Substitutions in a minibinder against a Prevotellaceae DUF3791 domain-containing protein

The binder covers a mostly helical surface of its target, a DUF3791 domain-containing protein from Prevotellaceae. Nonpolar side chains run along the middle of this surface, and charged ones, most of them acidic, lie around it. The binder has 71 residues and lays two helices against the site. Every structure and every effect on binding described here comes from computation, and none has been measured.

Target sequence: MDAKLKDMAEYIVIAIHEFAKRHQLEEEQAYRYLNHYKAIDFLENQYDVAHTQSFDDIIEGLTALCQRHGGALV

Starting binder sequence: SLSPAQEATLETLERIARPILRRFIRRRRDEAGEEEGEEGDAAVEAELERKFPILARAIRRSYERIVRANQ

Here is the predicted structure of the unmutated complex.
Amino acid sequence: MDAKLKDMAEYIVIAIHEFAKRHQLEEEQAYRYLNHYKAIDFLENQYDVAHTQSFDDIIEGLTALCQRHGGALV
Amino acid sequence: SLSPAQEATLETLERIARPILRRFIRRRRDEAGEEEGEEGDAAVEAELERKFPILARAIRRSYERIVRANQ
């Protein structure tokens, strides 16, 4: 059993929830937005560092990442 | 206990989790050189069915902690 895959998936799902809350979106809308701007890929690739930071810091970073690629959420 | 709205949110999170976990399982199998095609797809789905209930329980626990922390 690969516990890391489950832990990564759980982390990303919770990050989507926190992002939705921060930006007053439904969770599916947050998922589509983050996926479109490759923020899901970012979290996956940077999981080892990202999960050690607060969700406030991670959500701020994801917002900035998406903005750099043309996203409208601030 | 969760409100009906909170239960609906949790159901959405679980629905989102499934394709994310499937993607991770497929990527790991690809990196390991495992079978492709119909046999590979079946193996991915079998592994997903085994692991998804564990993930769903973890998500529920995490969400409940978040909800309680905000009360």
């Amino acid at each position: 059993m690969d516990a890391k895959l489950k832990d990564m998936a759980e982390y990303i799902v919770i990050a989507i929830h926190e992002f939705a809350k921060r930006h007053q979106l439904e969770e599916e809308q947050a998922y589509r937005y983050l996926n479109h701007y490759k923020a899901i890929d970012f979290l996956e690739n940077q999981y080892d560092v990202a999960h050690t930071q607060s969700f406030d810091d991670i959500i701020e970073g994801l917002t900035a990442l998406c903005q750099r690629h043309g996203g409208a959420l601030v | 206990s969760l409100s009906p709205a909170q239960e609906a949110t949790l159901e959405t999170l679980e629905r989102i989790a499934r394709p994310i976990l499937r993607r991770f399982i497929r990527r790991r199998r690809d990196e390991a050189g495992e079978e492709e095609g119909e046999e590979g797809d079946a193996a991915v789905e079998a592994e997903l069915e085994r692991k998804f209930p564990i993930l769903a329980r973890a998500i529920r626990r995490s969400y409940e902690r978040i909800v309680r922390a905000n009360q």

Target residues are always identified as the target's, and all others belong to the binder. Each mutant is made from and compared with the current lead, which at first is the starting design.

The binder is changed by R28T, and predicted binding is impaired. R28, on helix 1, forms a salt bridge with target D2 and rests against target L5. Threonine loses the bridge and only grazes that leucine. It is probably too short to replace arginine here, and new contacts from I20 to target I12 and from R27 to target N45 do not compensate.

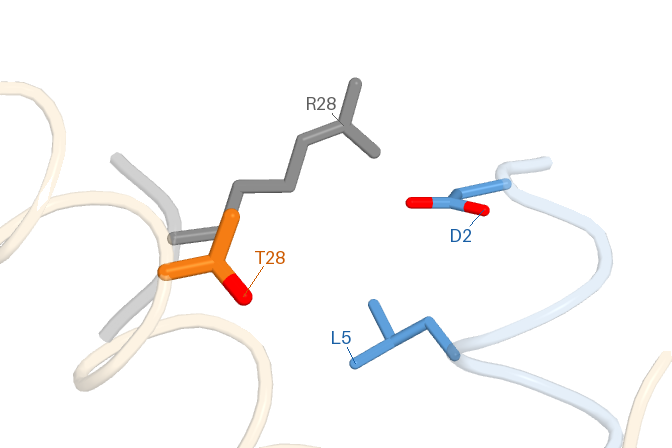
R28T beside target D2 and L5, with the old side chain in gray, the new one in orange and target residues in blue. These views use one predicted model apiece and draw its polar contacts as dashes; the text follows the consensus of the predictions, so the two can differ.

Here L55Q keeps predicted binding steady, and the current lead stays. L55, on helix 2, lies against target K6, A9 and E10. Glutamine packs only against target K6 but also hydrogen bonds to its backbone, which may offset the lost packing.

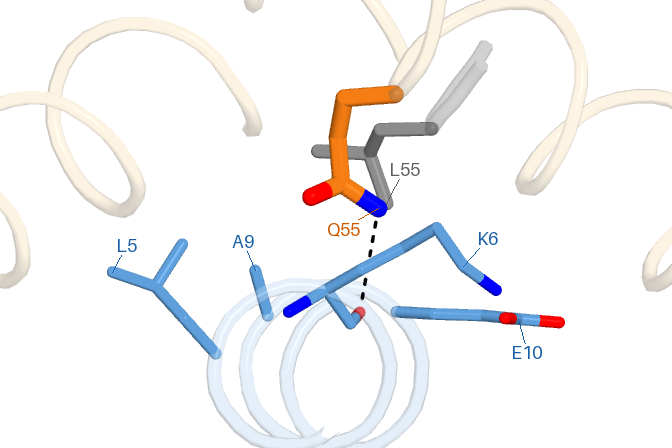
L55Q with target L5, K6, A9 and E10.

The A17Y mutant is predicted to be a far worse binder than the current lead. A17, on helix 1, just brushes target V13, and with tyrosine the binder cannot be placed reliably on the target. The likely reason is that a space suited to a methyl group cannot hold an aromatic ring.

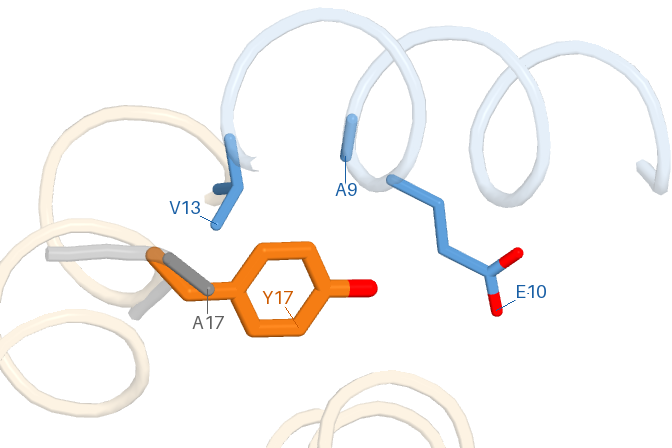
A17Y with target A9, E10 and V13.

Judged against the current lead, Y63E confers greatly diminished binding in the model. Y63, on helix 2, packs against target H17, while the mutant has no dependable bound position. Losing the ring and bringing a negative charge to an acidic surface could both contribute.

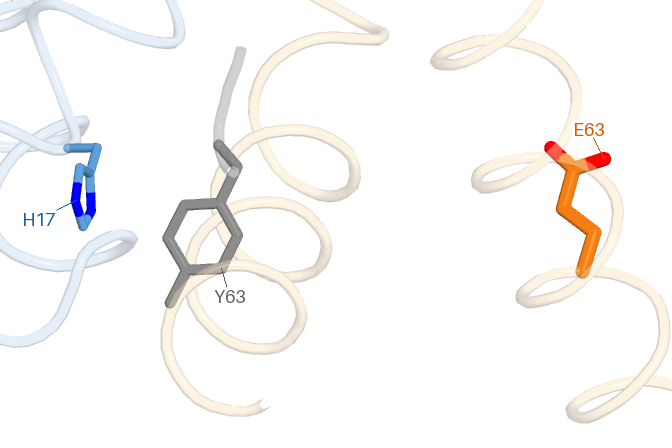
Y63E laid onto the earlier design's pose, next to target H17.

The S62V mutant is predicted to perform far worse than the current lead. S62, on helix 2, hydrogen bonds to target E10 and touches target I14. The valine mutant's placement is uncertain, so its contacts offer no explanation. Valine lacks the hydroxyl and branches close to the backbone, a shape that may fit poorly here.

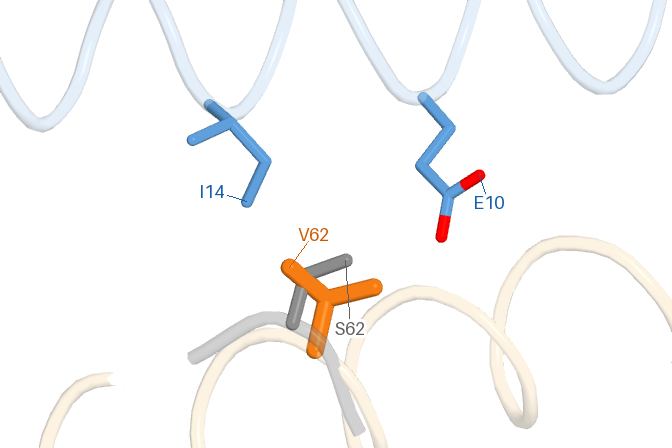
S62V with target E10 and I14.

With I66M, affinity for the target is expected to increase. I66, on helix 2, contacts target I14, and methionine keeps that contact while also reaching target H17. Its longer, flexible chain seems to cover more of this patch without adding charge. This mutant becomes the current lead.

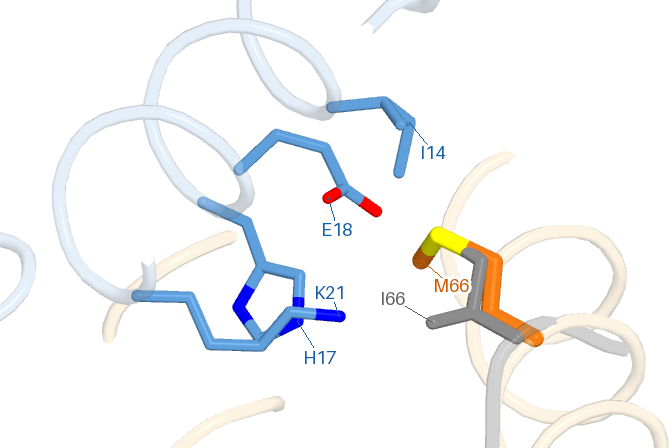
I66M with target I14, H17, E18 and K21.

The substitution F24Y brings a large impairment in predicted binding. F24, on helix 1, nestles among target M8, A9, I12 and E44, whereas the tyrosine mutant yields no trustworthy complex. Only a hydroxyl is added, which suggests that this largely nonpolar pocket lacks either room or a hydrogen bond partner for it.

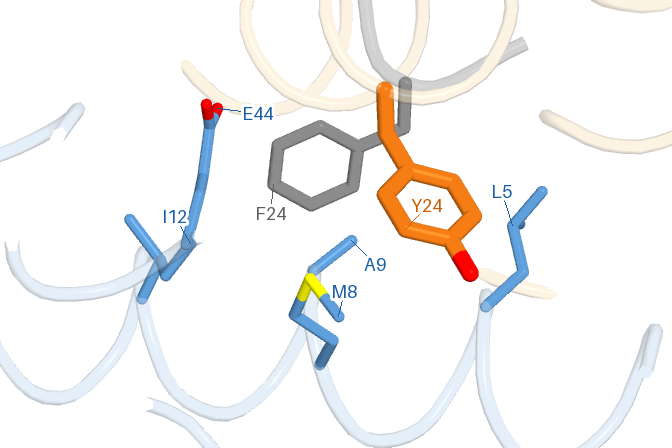
F24Y among target L5, M8, A9, I12 and E44.

Here L21R sharply lowers computed binding. L21, on helix 1, makes only glancing contact with target L5, yet arginine leaves the binder without a well-defined position. A long, charged chain may be hard to accommodate beside that leucine, or it may disturb the packing between the binder's own helices.

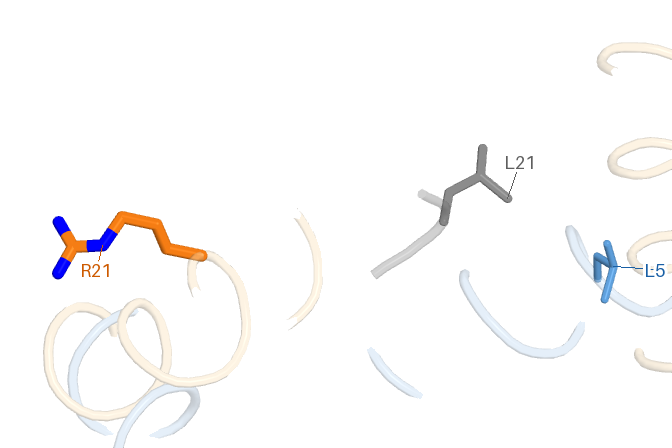
L21R laid onto the earlier design's pose, next to target L5.

The R23N mutant is modelled as about as good a binder as the current lead, and is not kept. R23, on helix 1, hydrogen bonds to target N35, leans on target I40 and forms salt bridges with target D41 and E44. Asparagine trades these for packing and a hydrogen bond with target E44. Other contacts shift too: I20 gains target I12 and I40, L13 exchanges target V13 and H17 for target I16, and binder I16 loses target E27. The gains may balance the losses.

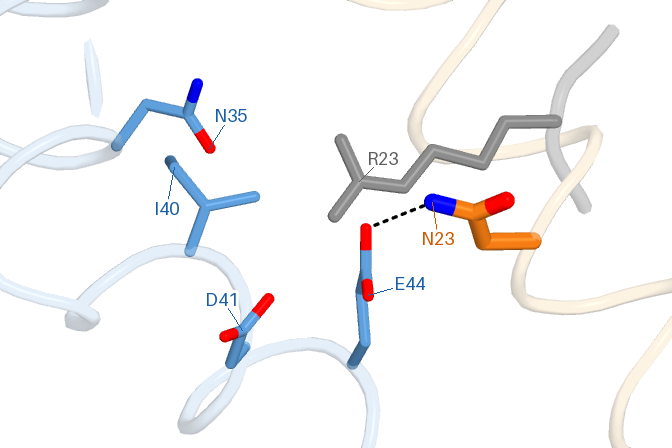
R23N with target N35, I40, D41 and E44.

Judged against the current lead, K51I confers greatly improved predicted binding. K51, on helix 2, packs against target D2 and forms a salt bridge with it. Isoleucine keeps the packing without the bridge, and nearby I54 gains contact with target K6. An exposed salt bridge is often worth little, and a nonpolar side chain may let this stretch of helix sit more snugly. The mutant, carrying both I66M and K51I, becomes the current lead.

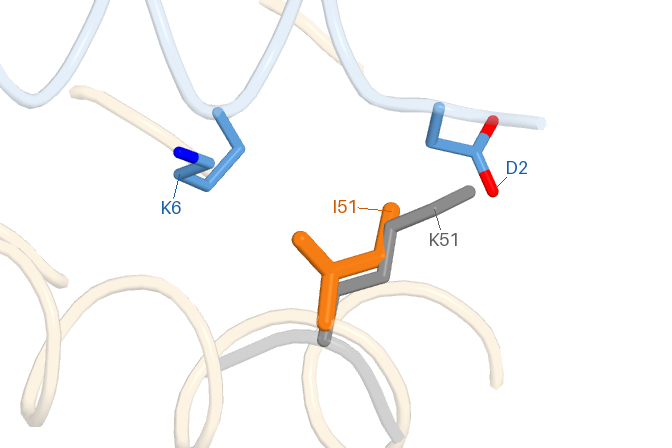
K51I with target D2 and K6.

The S62K mutant performs on par with the current lead in the predictions, and serine is retained. Lysine still touches target I14 but loses the hydrogen bond to target E10, and M66 loses target H17. That hydrogen bond thus appears dispensable, at least in this background, so valine's earlier problem is more plausibly its branched shape.

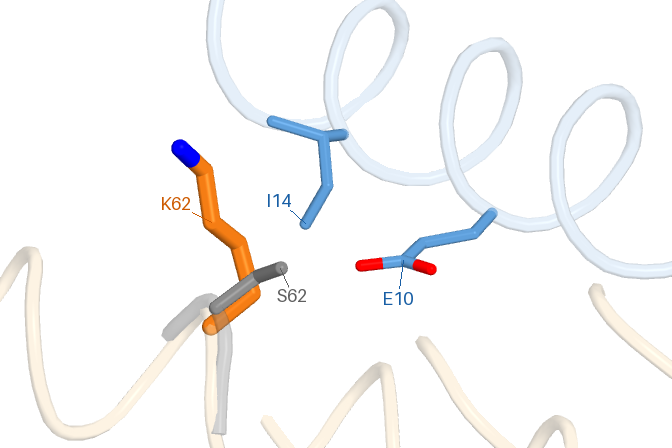
S62K with target E10 and I14.

When Y63E is made in the current lead, now carrying I51 and M66, affinity is expected to fall steeply. In this background Y63 only skims target H17. Glutamate packs against that histidine and hydrogen bonds to it, while M66 loses its contact there. Similar outcomes in two backgrounds suggest that an acid suits this position poorly, even when it finds a partner.

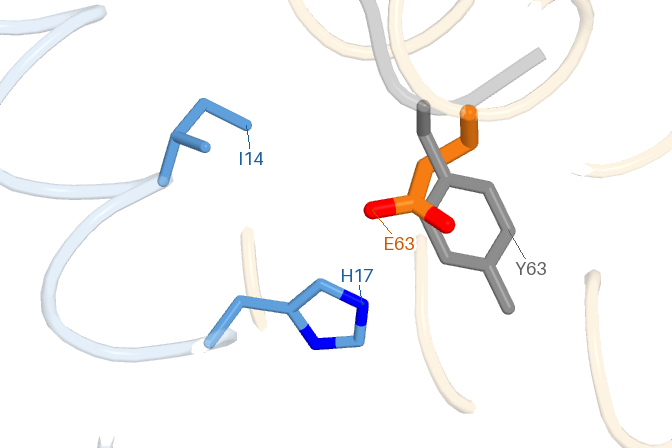
Y63E with target I14 and H17.

The binder is changed by L55F, and a large loss of modelled binding follows. Like leucine, phenylalanine contacts target K6, A9 and E10. Elsewhere R23 gains a salt bridge with target E44, F24 reaches target L5 and I51 reaches target M1. These contacts do not explain the loss. Since glutamine is tolerated here, the rigid ring may simply be too bulky.

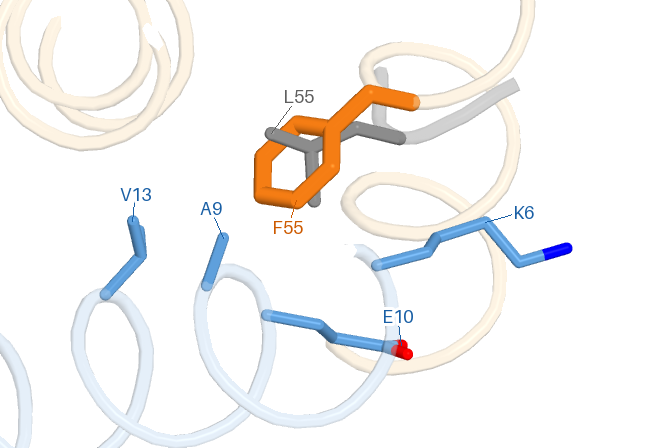
L55F with target K6, A9, E10 and V13.

Here T12F greatly lowers predicted binding. T12, on helix 1, scarcely meets target E27 and E28, and phenylalanine packs against both. However, L13 and I16 lose target E27, and R15 loses its salt bridge with target E28, although binder I16 gains target I16. The ring appears to displace more useful interactions made by its neighbors.

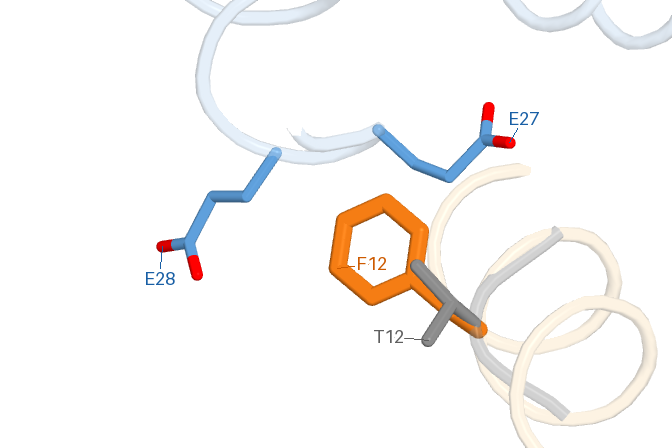
T12F with target E27 and E28.

The R50F mutant is computed to be a worse binder than the current lead. R50, on helix 2, forms a salt bridge with target D2, whereas phenylalanine finds no lasting contact with the target. I51 gains target K6, but that does not make up the difference. With K51 already replaced, the positive charge at position 50 may be a useful partner for the aspartate.

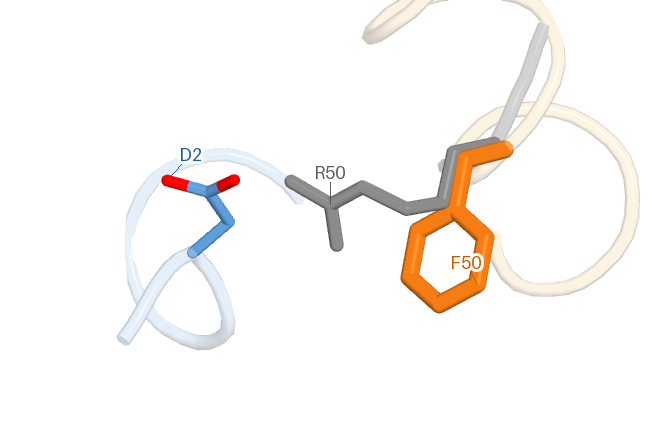
R50F with target D2.

Judged against the current lead, I16Y confers much weaker predicted binding. Binder I16, on helix 1, sits against target E27 and Y31, and with tyrosine no reliable bound arrangement emerges. The larger ring probably crowds a site that fits a compact aliphatic chain.

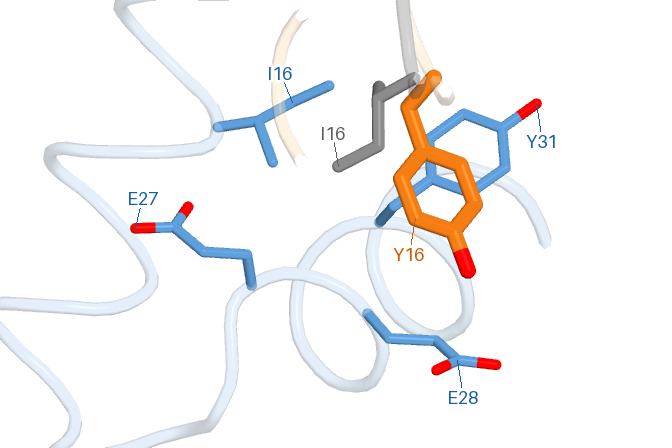
I16Y with target I16, E27, E28 and Y31.

The V44I mutant is predicted to perform on par with the current lead, and is not carried forward. Neither side chain at this helix 2 position makes sustained contact with the target, which is consistent with an extra methylene mattering little.

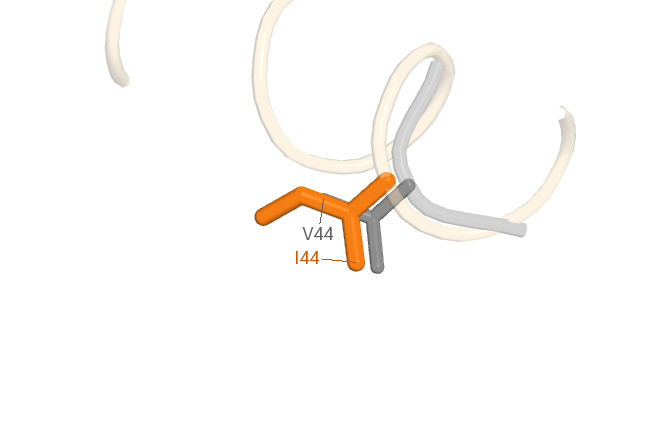
V44I, with no target residue close enough to be drawn.

With T9H, affinity is expected to decrease. T9, on helix 1, lightly touches target H17 and E27. Histidine packs against target E27 and hydrogen bonds to it, but farther along the helix L21 loses target L5. The local gain may come at the cost of how the rest of the helix sits.

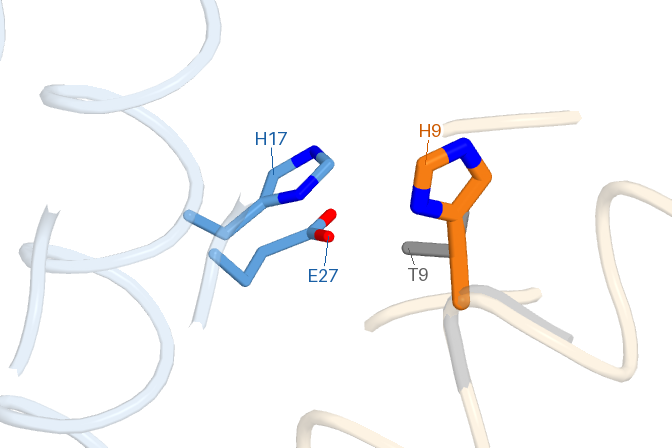
T9H with target H17 and E27.

The binder is changed by T12S, with no net effect on predicted binding, so threonine stays. Both residues only brush target E27 and E28. Binder I16 gains target I16 and P19 gains target Y31, without evident benefit. Taken with T12F, this suggests that position 12 is best kept small.

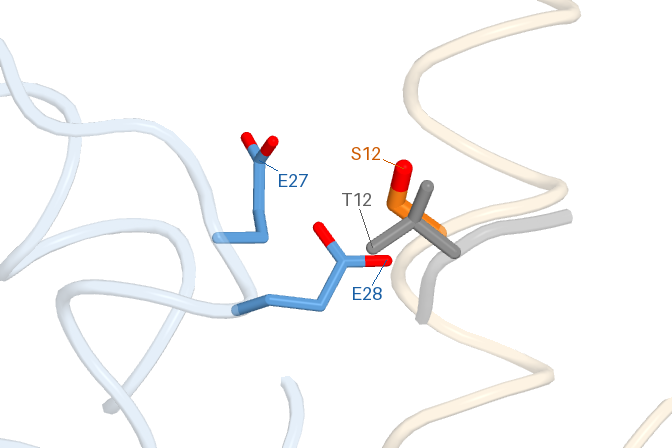
T12S with target E27 and E28.

The best design overall carries K51I and I66M, and is predicted to bind far better than the starting design, through a confidently modelled interface.

Final binder sequence: SLSPAQEATLETLERIARPILRRFIRRRRDEAGEEEGEEGDAAVEAELERIFPILARAIRRSYERMVRANQ

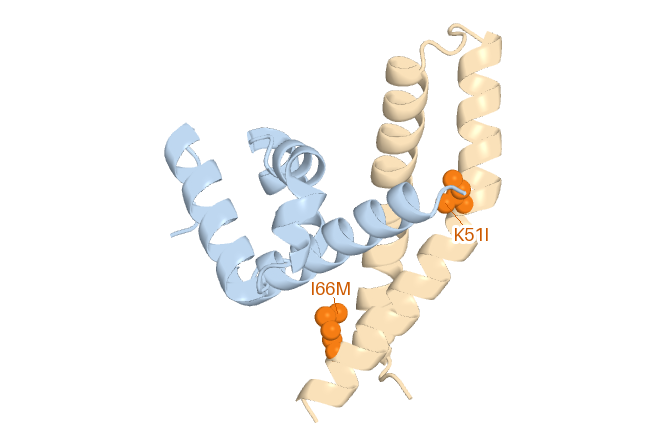
The whole final complex, with the target in pale blue, the binder in pale orange and the side chains that differ from the start as orange spheres.

Against this target, the predictions favor a closely fitted nonpolar center. On helix 1, L13, I16, I20, L21 and F24 cover the strip formed by target L5, M8, A9, I12, V13 and Y31, although L13 and I20 are not tested by substitution. On helix 2, L55 and I59 continue that packing, with isoleucine preferred over lysine at 51, beside target D2, and methionine over isoleucine at 66, beside target I14 and H17.

Around the acidic rim, the predictions favor arginine at 28 and 50, near target L5 and D2, while R15 and R27 pair with target E28 and E44 respectively. Some positions are more forgiving, since asparagine at 23, glutamine at 55 and lysine at 62 each leave predicted binding about level.

The predictions disfavor aromatic bulk at 12, 16, 17 and 55, histidine at 9, arginine at 21, a hydroxyl on the ring at 24, valine at 62 and glutamate in place of tyrosine at 63. They favor keeping 12 and 17 small, and choosing side chains that fit without costing their neighbors useful contacts.